A minibinder against type III pantothenate kinase

An isoleucine on the surface of the type III pantothenate kinase from Ignavibacteria offers a binder a branched hydrocarbon side chain to cover. It lies in a loop, with aromatic residues and the polar end of a helix nearby.

The target sequence is: MLIAIDIGNTRIKAGLLRKNKLIQVSYFNNTDELTGYINSVNCMYAAVSSVVPEKTEIVKKNINTKNVFIISHKVKTNLNLSYTTPETLGTDRLSSAEGAFYLFNKTEAFKNYSKEIYILSIDFGTATTVNVIEYPGKFTGGLIAPGIDMMFSSLNQNTAVLPLLNISNYNSIIGIDTNSSIAGGVITSAIGLIEKVIRYLKDEKSASEIFIYITGGNAKKIIPHLTFDFIYEEGLIFYGINSLWRLNKEFSSHQ

The starting minibinder, of 84 residues, is: MTPEEQDAAIDEILDFAESIGFGKPNGGTLRRMVRDRLELMVARGKDAYLADVLADARAAHAENPDRPLTLTEVIDVINDRLDA

That isoleucine is the target's I231, and the binder surrounds it with L30 and M33 from helix 2 and L71 from helix 4. The binder loop before helix 2 rests against the target's F230, while charged binder residues pair with the target's K21, K106, E108 and E209.

Binding has not been measured, and every structure and outcome here comes from computational prediction. In each round a script makes changes to the current lead, the best binder so far, and the variant is compared with it.

Round 1 changes R to W at position 37, T to N at position 70 and D to T at position 80. The variant is expected to be a much weaker binder. In the starting design, R37 and D80 form salt bridges with the target's E108 and K21, while T70 only grazes the target. Neutral replacements cannot keep those charge pairs, which may be why no reliable complex is predicted.

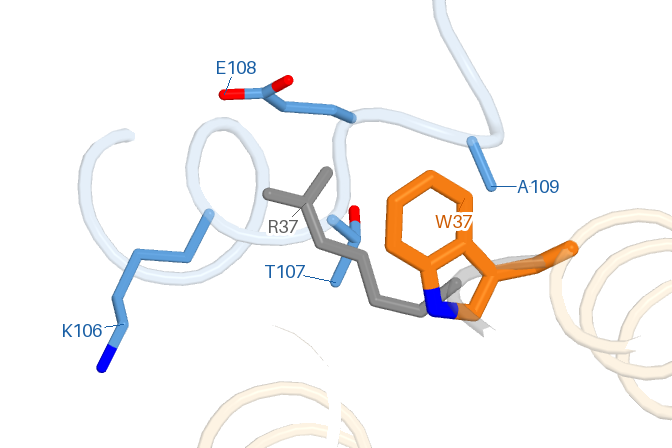
R to W at position 37 beside target T107 and E108, with the old side chain gray, the new one orange and target residues blue. Here and below, any dashes link polar atoms that lie close in one sampled model; the text goes by what most predictions agree on, which may be fewer bonds.

Round 2 tries D to I at position 36, R to K at position 44 and N to W at position 79, a set computed to be strongly unfavorable. D36 hydrogen bonds to the target's N112, and N79 to the backbone of its K106. The variant has no dependable placement, plausibly because hydrophobic groups replace these small polar ones. Lysine at 44 retains a positive charge where arginine approaches the target's K111.

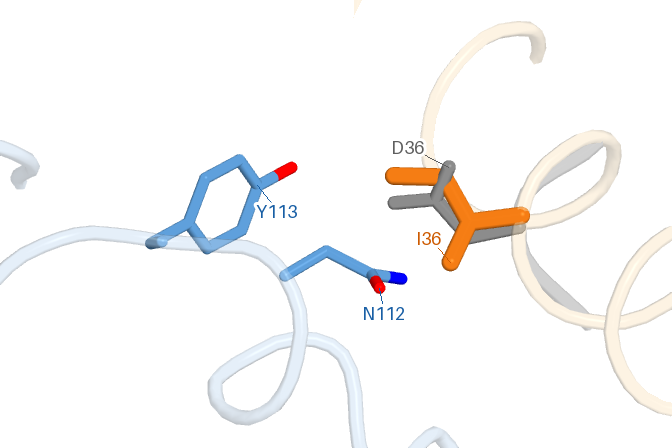
D to I at position 36, overlaid on the earlier pose, with target N112 and Y113.

In round 3, N to M at position 26, R to Y at position 32 and D to Y at position 80 are together predicted to be very harmful. N26 hydrogen bonds to the backbone of the target's F230, and R32 reaches its Y113 and E209. Methionine lacks the amide, and tyrosines cannot replace the salt bridges of R32 and D80. Any of these losses could explain why the docking becomes uncertain.

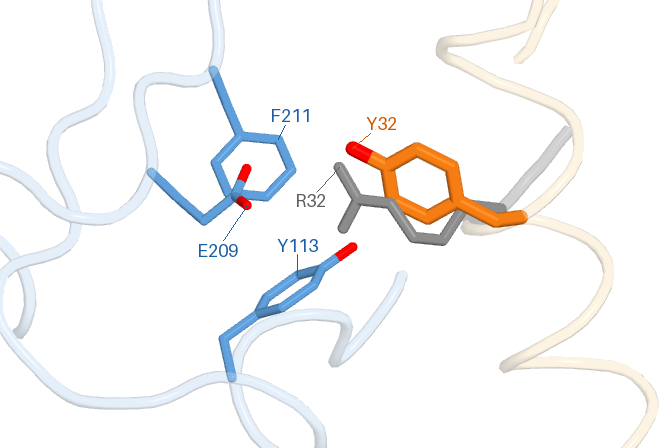
R to Y at position 32, overlaid on the earlier pose, with target Y113, E209 and F211.

Round 4 introduces L to R at position 30, L to R at position 71 and D to R at position 80. The result is far inferior by the score, with no credible complex. Both leucines cover the target's I231, where arginines would probably have to bury charge. Position 80 would also present a positive group to the target's positive K21.

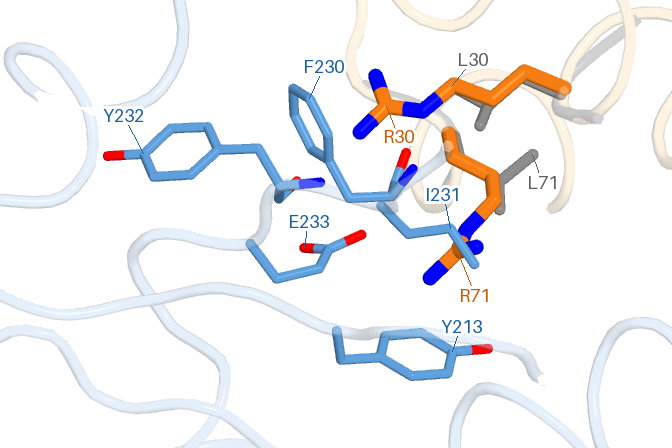
L to R at positions 30 and 71, overlaid on the earlier pose, around target F230, I231 and Y232.

Round 5 changes D to Q at position 7, L to M at position 71 and V to I at position 77. These are expected to help, and the variant becomes the current lead. M71 lies against the target's I231 as leucine did, keeping that contact hydrophobic. Positions 7, in helix 1, and 77, in helix 4, have no lasting contact with the target before or after, so the contacts do not explain the gain.

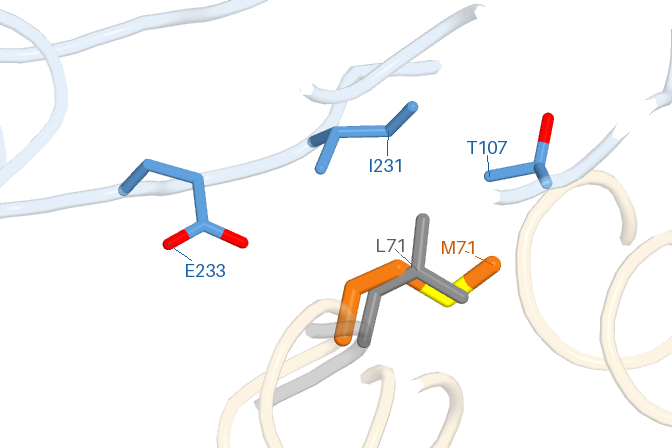
L to M at position 71, with target T107, I231 and E233.

Round 6 combines R to V at position 32, M to R at position 33 and R to E at position 44, and is expected to hurt badly. M33 nestles among the target's T107, F211 and I231, a largely nonpolar setting that probably suits arginine poorly. Valine cannot reproduce the polar bonds of R32, and R44 has no regular partner to lose. The variant cannot be placed reliably.

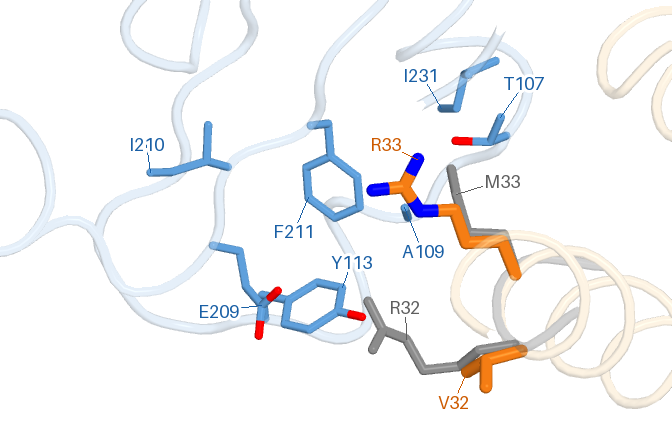
M to R at position 33 and R to V at position 32, overlaid on the earlier pose, with target Y113, E209, F211 and I231.

Round 7 makes the changes N to Q at position 26, G to S at position 27 and R to K at position 32. They are computed to be highly unfavorable. Q26 still meets the target's F230, but S27 no longer brushes its D229, and K32 engages neither its Y113 nor its E209. The binder's T29 and T72 also lose backbone hydrogen bonds. Preserving an amide or a charge seems insufficient when the geometry differs.

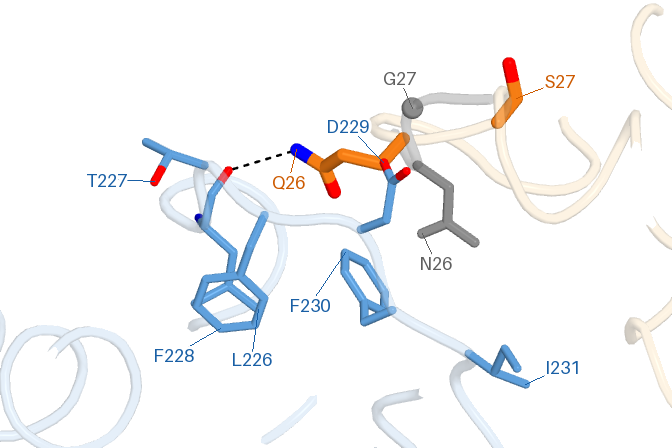
N to Q at position 26 and G to S at position 27, along target residues L226 to I231.

With N to T at position 26, L to E at position 30 and M to L at position 71, the round 8 variant is expected to be a far weaker binder. Its position on the target is unresolved. Leucine at 71 already fits the starting design, so suspicion falls on the carboxylate introduced beside the target's I231, or the branched threonine beside its F230.

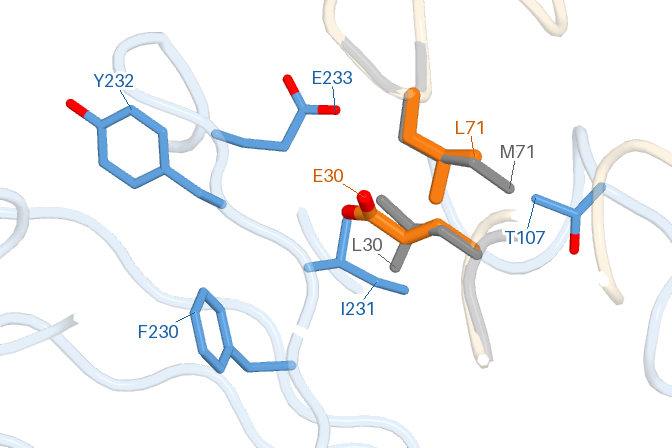
M to L at position 71 and L to E at position 30, overlaid on the earlier pose, with target F230 and I231.

Round 9 changes L to A at position 30, A to L at position 60 and M to L at position 71. This variant is superior by the score and becomes the current lead, keeping Q7 and I77. A30 only skims the target's I231, which L71 still covers, and position 60 in helix 3 stays out of the interface. M33 gains contact with the target's F104, while T29 loses packing against its D229. A smaller residue at 30 may let helix 2 settle differently, though no change is tested alone.

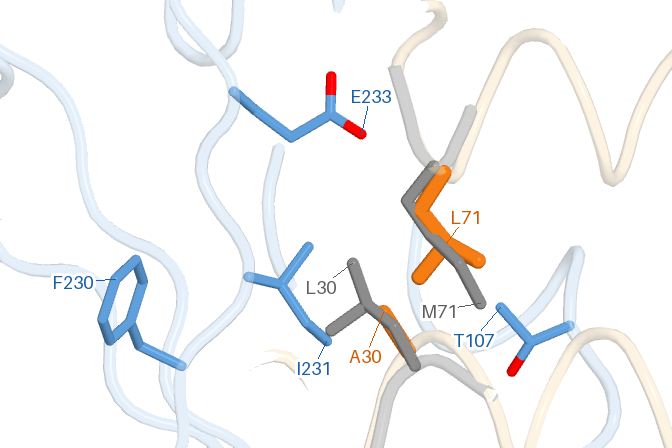
M to L at position 71 and L to A at position 30, with target T107, F230 and I231.

Round 10 brings I to S at position 75, D to Q at position 76 and N to E at position 79, which are predicted to be severely harmful. Serine gives up most of the packing of I75 against the target's K106 and T107. Q76 still touches the target's K21, but the salt bridge to its K106 disappears, as does the hydrogen bond from position 79 to that lysine's backbone. Contacts along helix 2 rearrange too, suggesting that helix 4 helps position it.

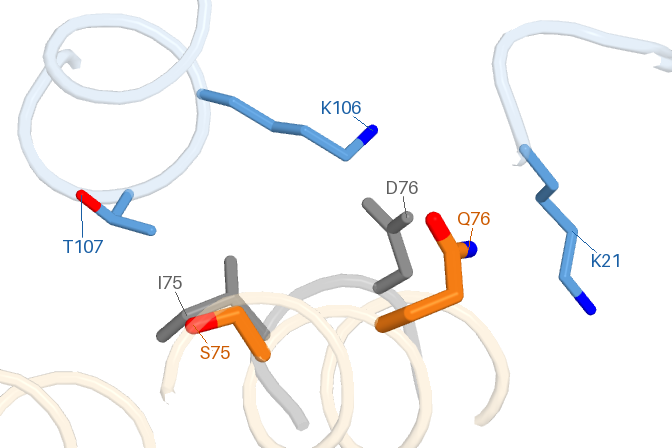
D to Q at position 76 and I to S at position 75, with target K21, K106 and T107.

In round 11, the changes are P to W at position 25, G to N at position 28 and R to V at position 32. They are expected to hurt greatly, and no trustworthy arrangement emerges. The compact ring of P25 fits against the target's I223 and F230, where tryptophan may be too large. N28 adds bulk near the target's D229, and V32 cannot hydrogen bond to its Y113.

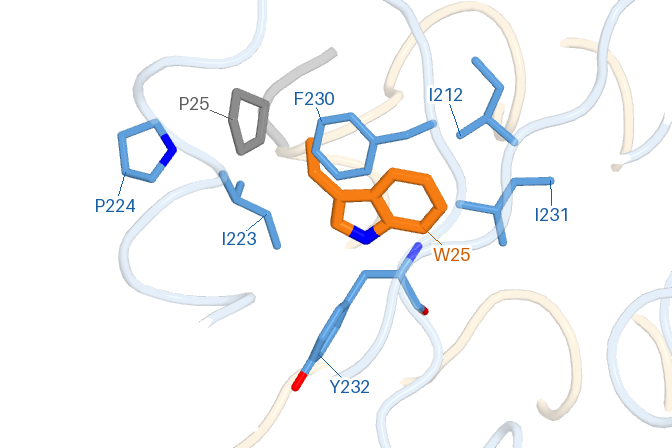
P to W at position 25, overlaid on the earlier pose, with target I223, P224 and F230.

Round 12 tests R to L at position 32, I to R at position 75 and D to M at position 76. The combination is computed to be very unfavorable and leaves the binding mode in doubt. Nonpolar side chains replace those bonding to the target's Y113 and K106, while R75 would bring positive charge close to that same lysine. Lost pairing and repulsion may both contribute.

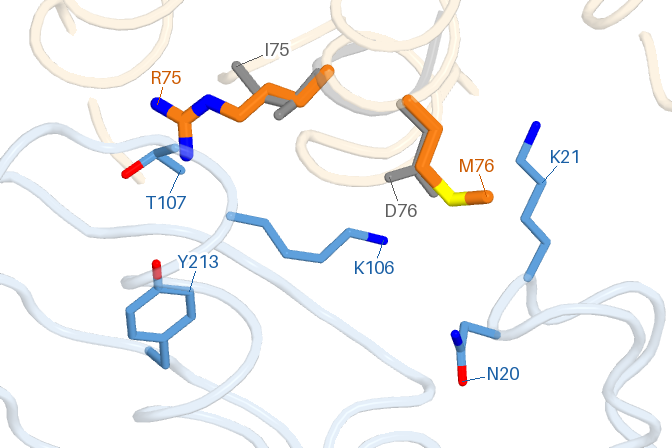
I to R at position 75 and D to M at position 76, overlaid on the earlier pose, with target K21, K106 and T107.

Round 13 changes R to A at position 37, L to G at position 71 and D to E at position 76. By the score it is far inferior, and its docking is unreliable. Alanine cannot pair with the target's E108, and glycine leaves no side chain to cover its I231 and may loosen helix 4. E76 keeps the charge that suits the target's K106, but with a longer reach.

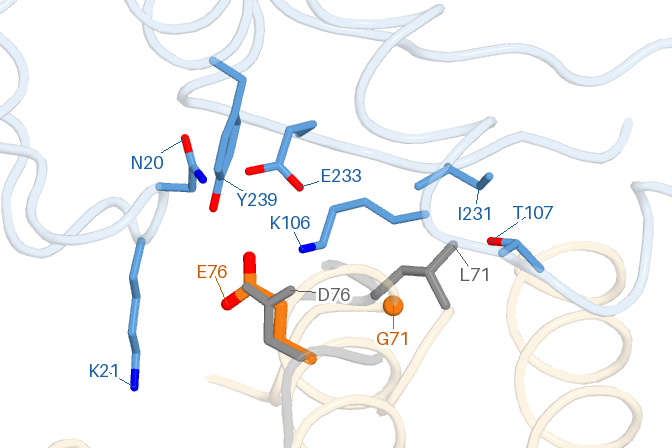
D to E at position 76 and L to G at position 71, with target K21, K106 and I231.

Round 14 applies A to L at position 30, A to L at position 57 and A to R at position 84. A much weaker binder is expected. L30 regains contact with the target's I231, but N26 loses its backbone hydrogen bond with the target's F230, and M33 parts from its F104. This supports the idea that a small residue at 30 lets its neighbors fit. Positions 57 and 84 make no persistent target contact, although they could act through the fold.

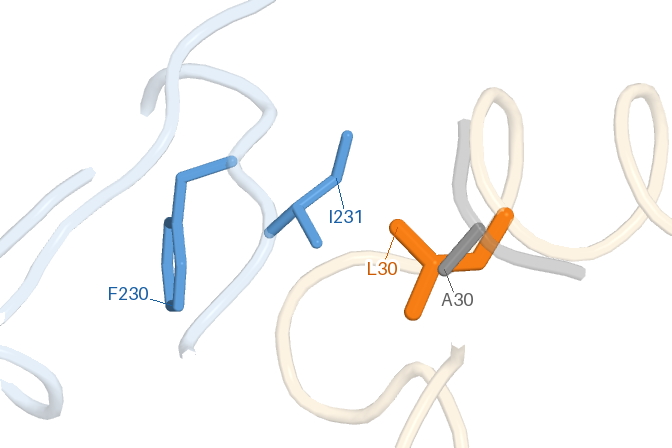
A to L at position 30, with target F230 and I231.

In round 15, P to S at position 25, N to M at position 26 and R to A at position 44 are predicted to be highly harmful. The binder shifts, leaving S25 faintly touching the target's N80 and P136, M26 its T77, and A44 its S253. In the current lead, R44 has no stable partner, whereas P25 and N26 hold the target between I223 and F230. The loop therefore probably helps set the binder's position.

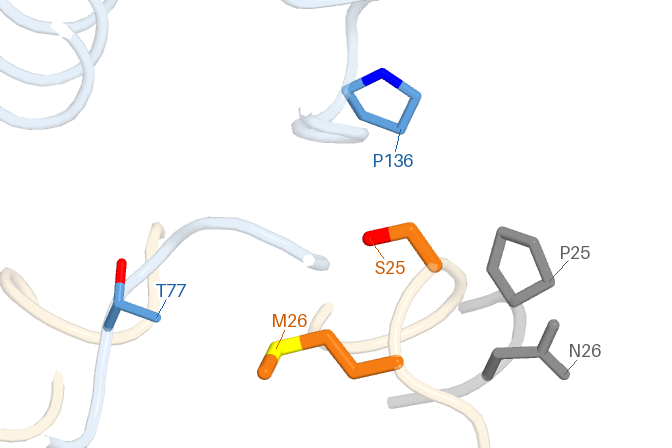
N to M at position 26 and P to S at position 25, with the earlier binder overlaid on the variant's pose near target T77 and P136.

Round 16 combines G to K at position 28, R to S at position 37 and T to M at position 72. This is computed to be markedly unfavorable, with no well-defined complex. T72 both fits against the target's L103 and Y239 and hydrogen bonds to its E233, a dual role that the longer, nonpolar methionine is unlikely to fill. S37 also forfeits the salt bridge to the target's E108, and the effect of K28 is unclear.

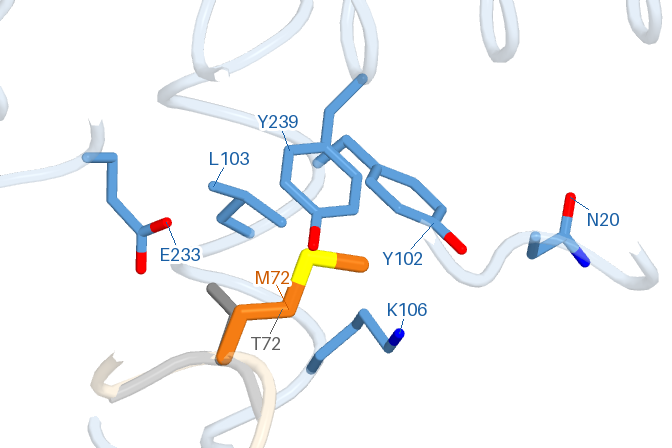
T to M at position 72, overlaid on the earlier pose, with target L103, E233 and Y239.

Round 17 tries P to V at position 25, N to V at position 26 and M to F at position 33, which are expected to hurt substantially. Flexible M33 threads among the target's F104, T107, A109, F211 and I231, where a rigid ring may not fit. The valines also remove the loop's proline ring and amide, so the lack of a convincing placement has several possible causes.

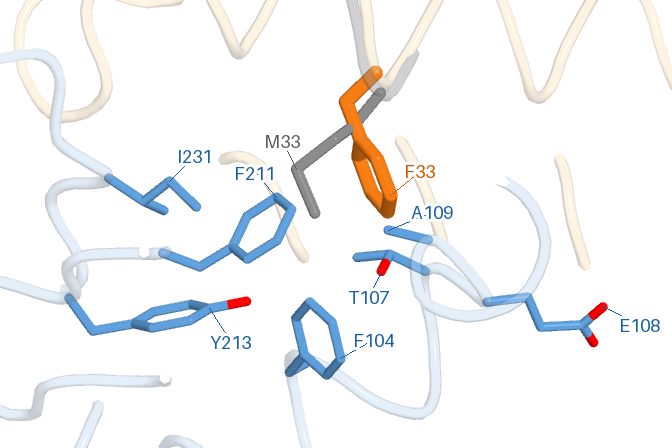
M to F at position 33, overlaid on the earlier pose, with target F104, T107, F211 and I231.

Round 18 changes N to I at position 26, R to K at position 32 and I to L at position 75. The variant is greatly inferior by the score. I26 retains contact with the target's F228 but loses the hydrogen bonds to its L226 and F230. K32 again misses the target's Y113, and L75 scarcely reaches its T107. New contacts, including a salt bridge from binder R67 to target E234, apparently do not compensate.

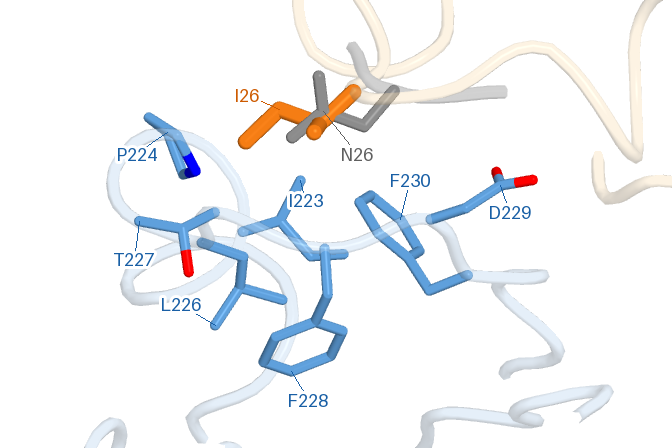
N to I at position 26, with target L226, F228 and F230.

The best design overall is that of round 9, which has a confidently predicted interface and is far superior to the start by the score. It carries D to Q at position 7, L to A at position 30, A to L at position 60 and V to I at position 77.

Its sequence is: MTPEEQQAAIDEILDFAESIGFGKPNGGTARRMVRDRLELMVARGKDAYLADVLADARALHAENPDRPLTLTEVIDIINDRLDA

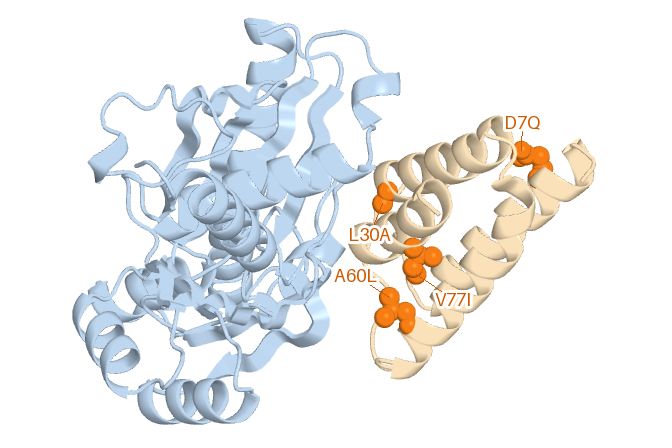
The whole final complex, with the target pale blue, the binder pale orange and side chains that differ from the start as orange spheres.

Because the changes come in groups, the preferences of single positions remain inferences. The predictions favor a hydrophobic center over the target's I231, with flexible methionine at binder position 33, leucine or methionine at 71, and probably a small residue at 30. Beside it, they favor P25 and N26 against the loop bearing the target's F230, threonines at 29 and 72 that hydrogen bond to its D229 and E233, and isoleucine at 75 against its K106 and T107.

Around the rim, the favored design has arginines at 32 and 37 for the target's Y113 and E108, aspartates at 76 and 80 for its K106 and K21, and small hydrogen-bonding residues at 36 and 79. The predictions argue against charge near the target's I231, added bulk at binder positions 25, 33 and 72, and removal of the rim's polar pairs. Even close substitutes, such as lysine at 32 or leucine at 75, lose contacts in the modelled variants, so reach and shape appear to matter as much as chemical class.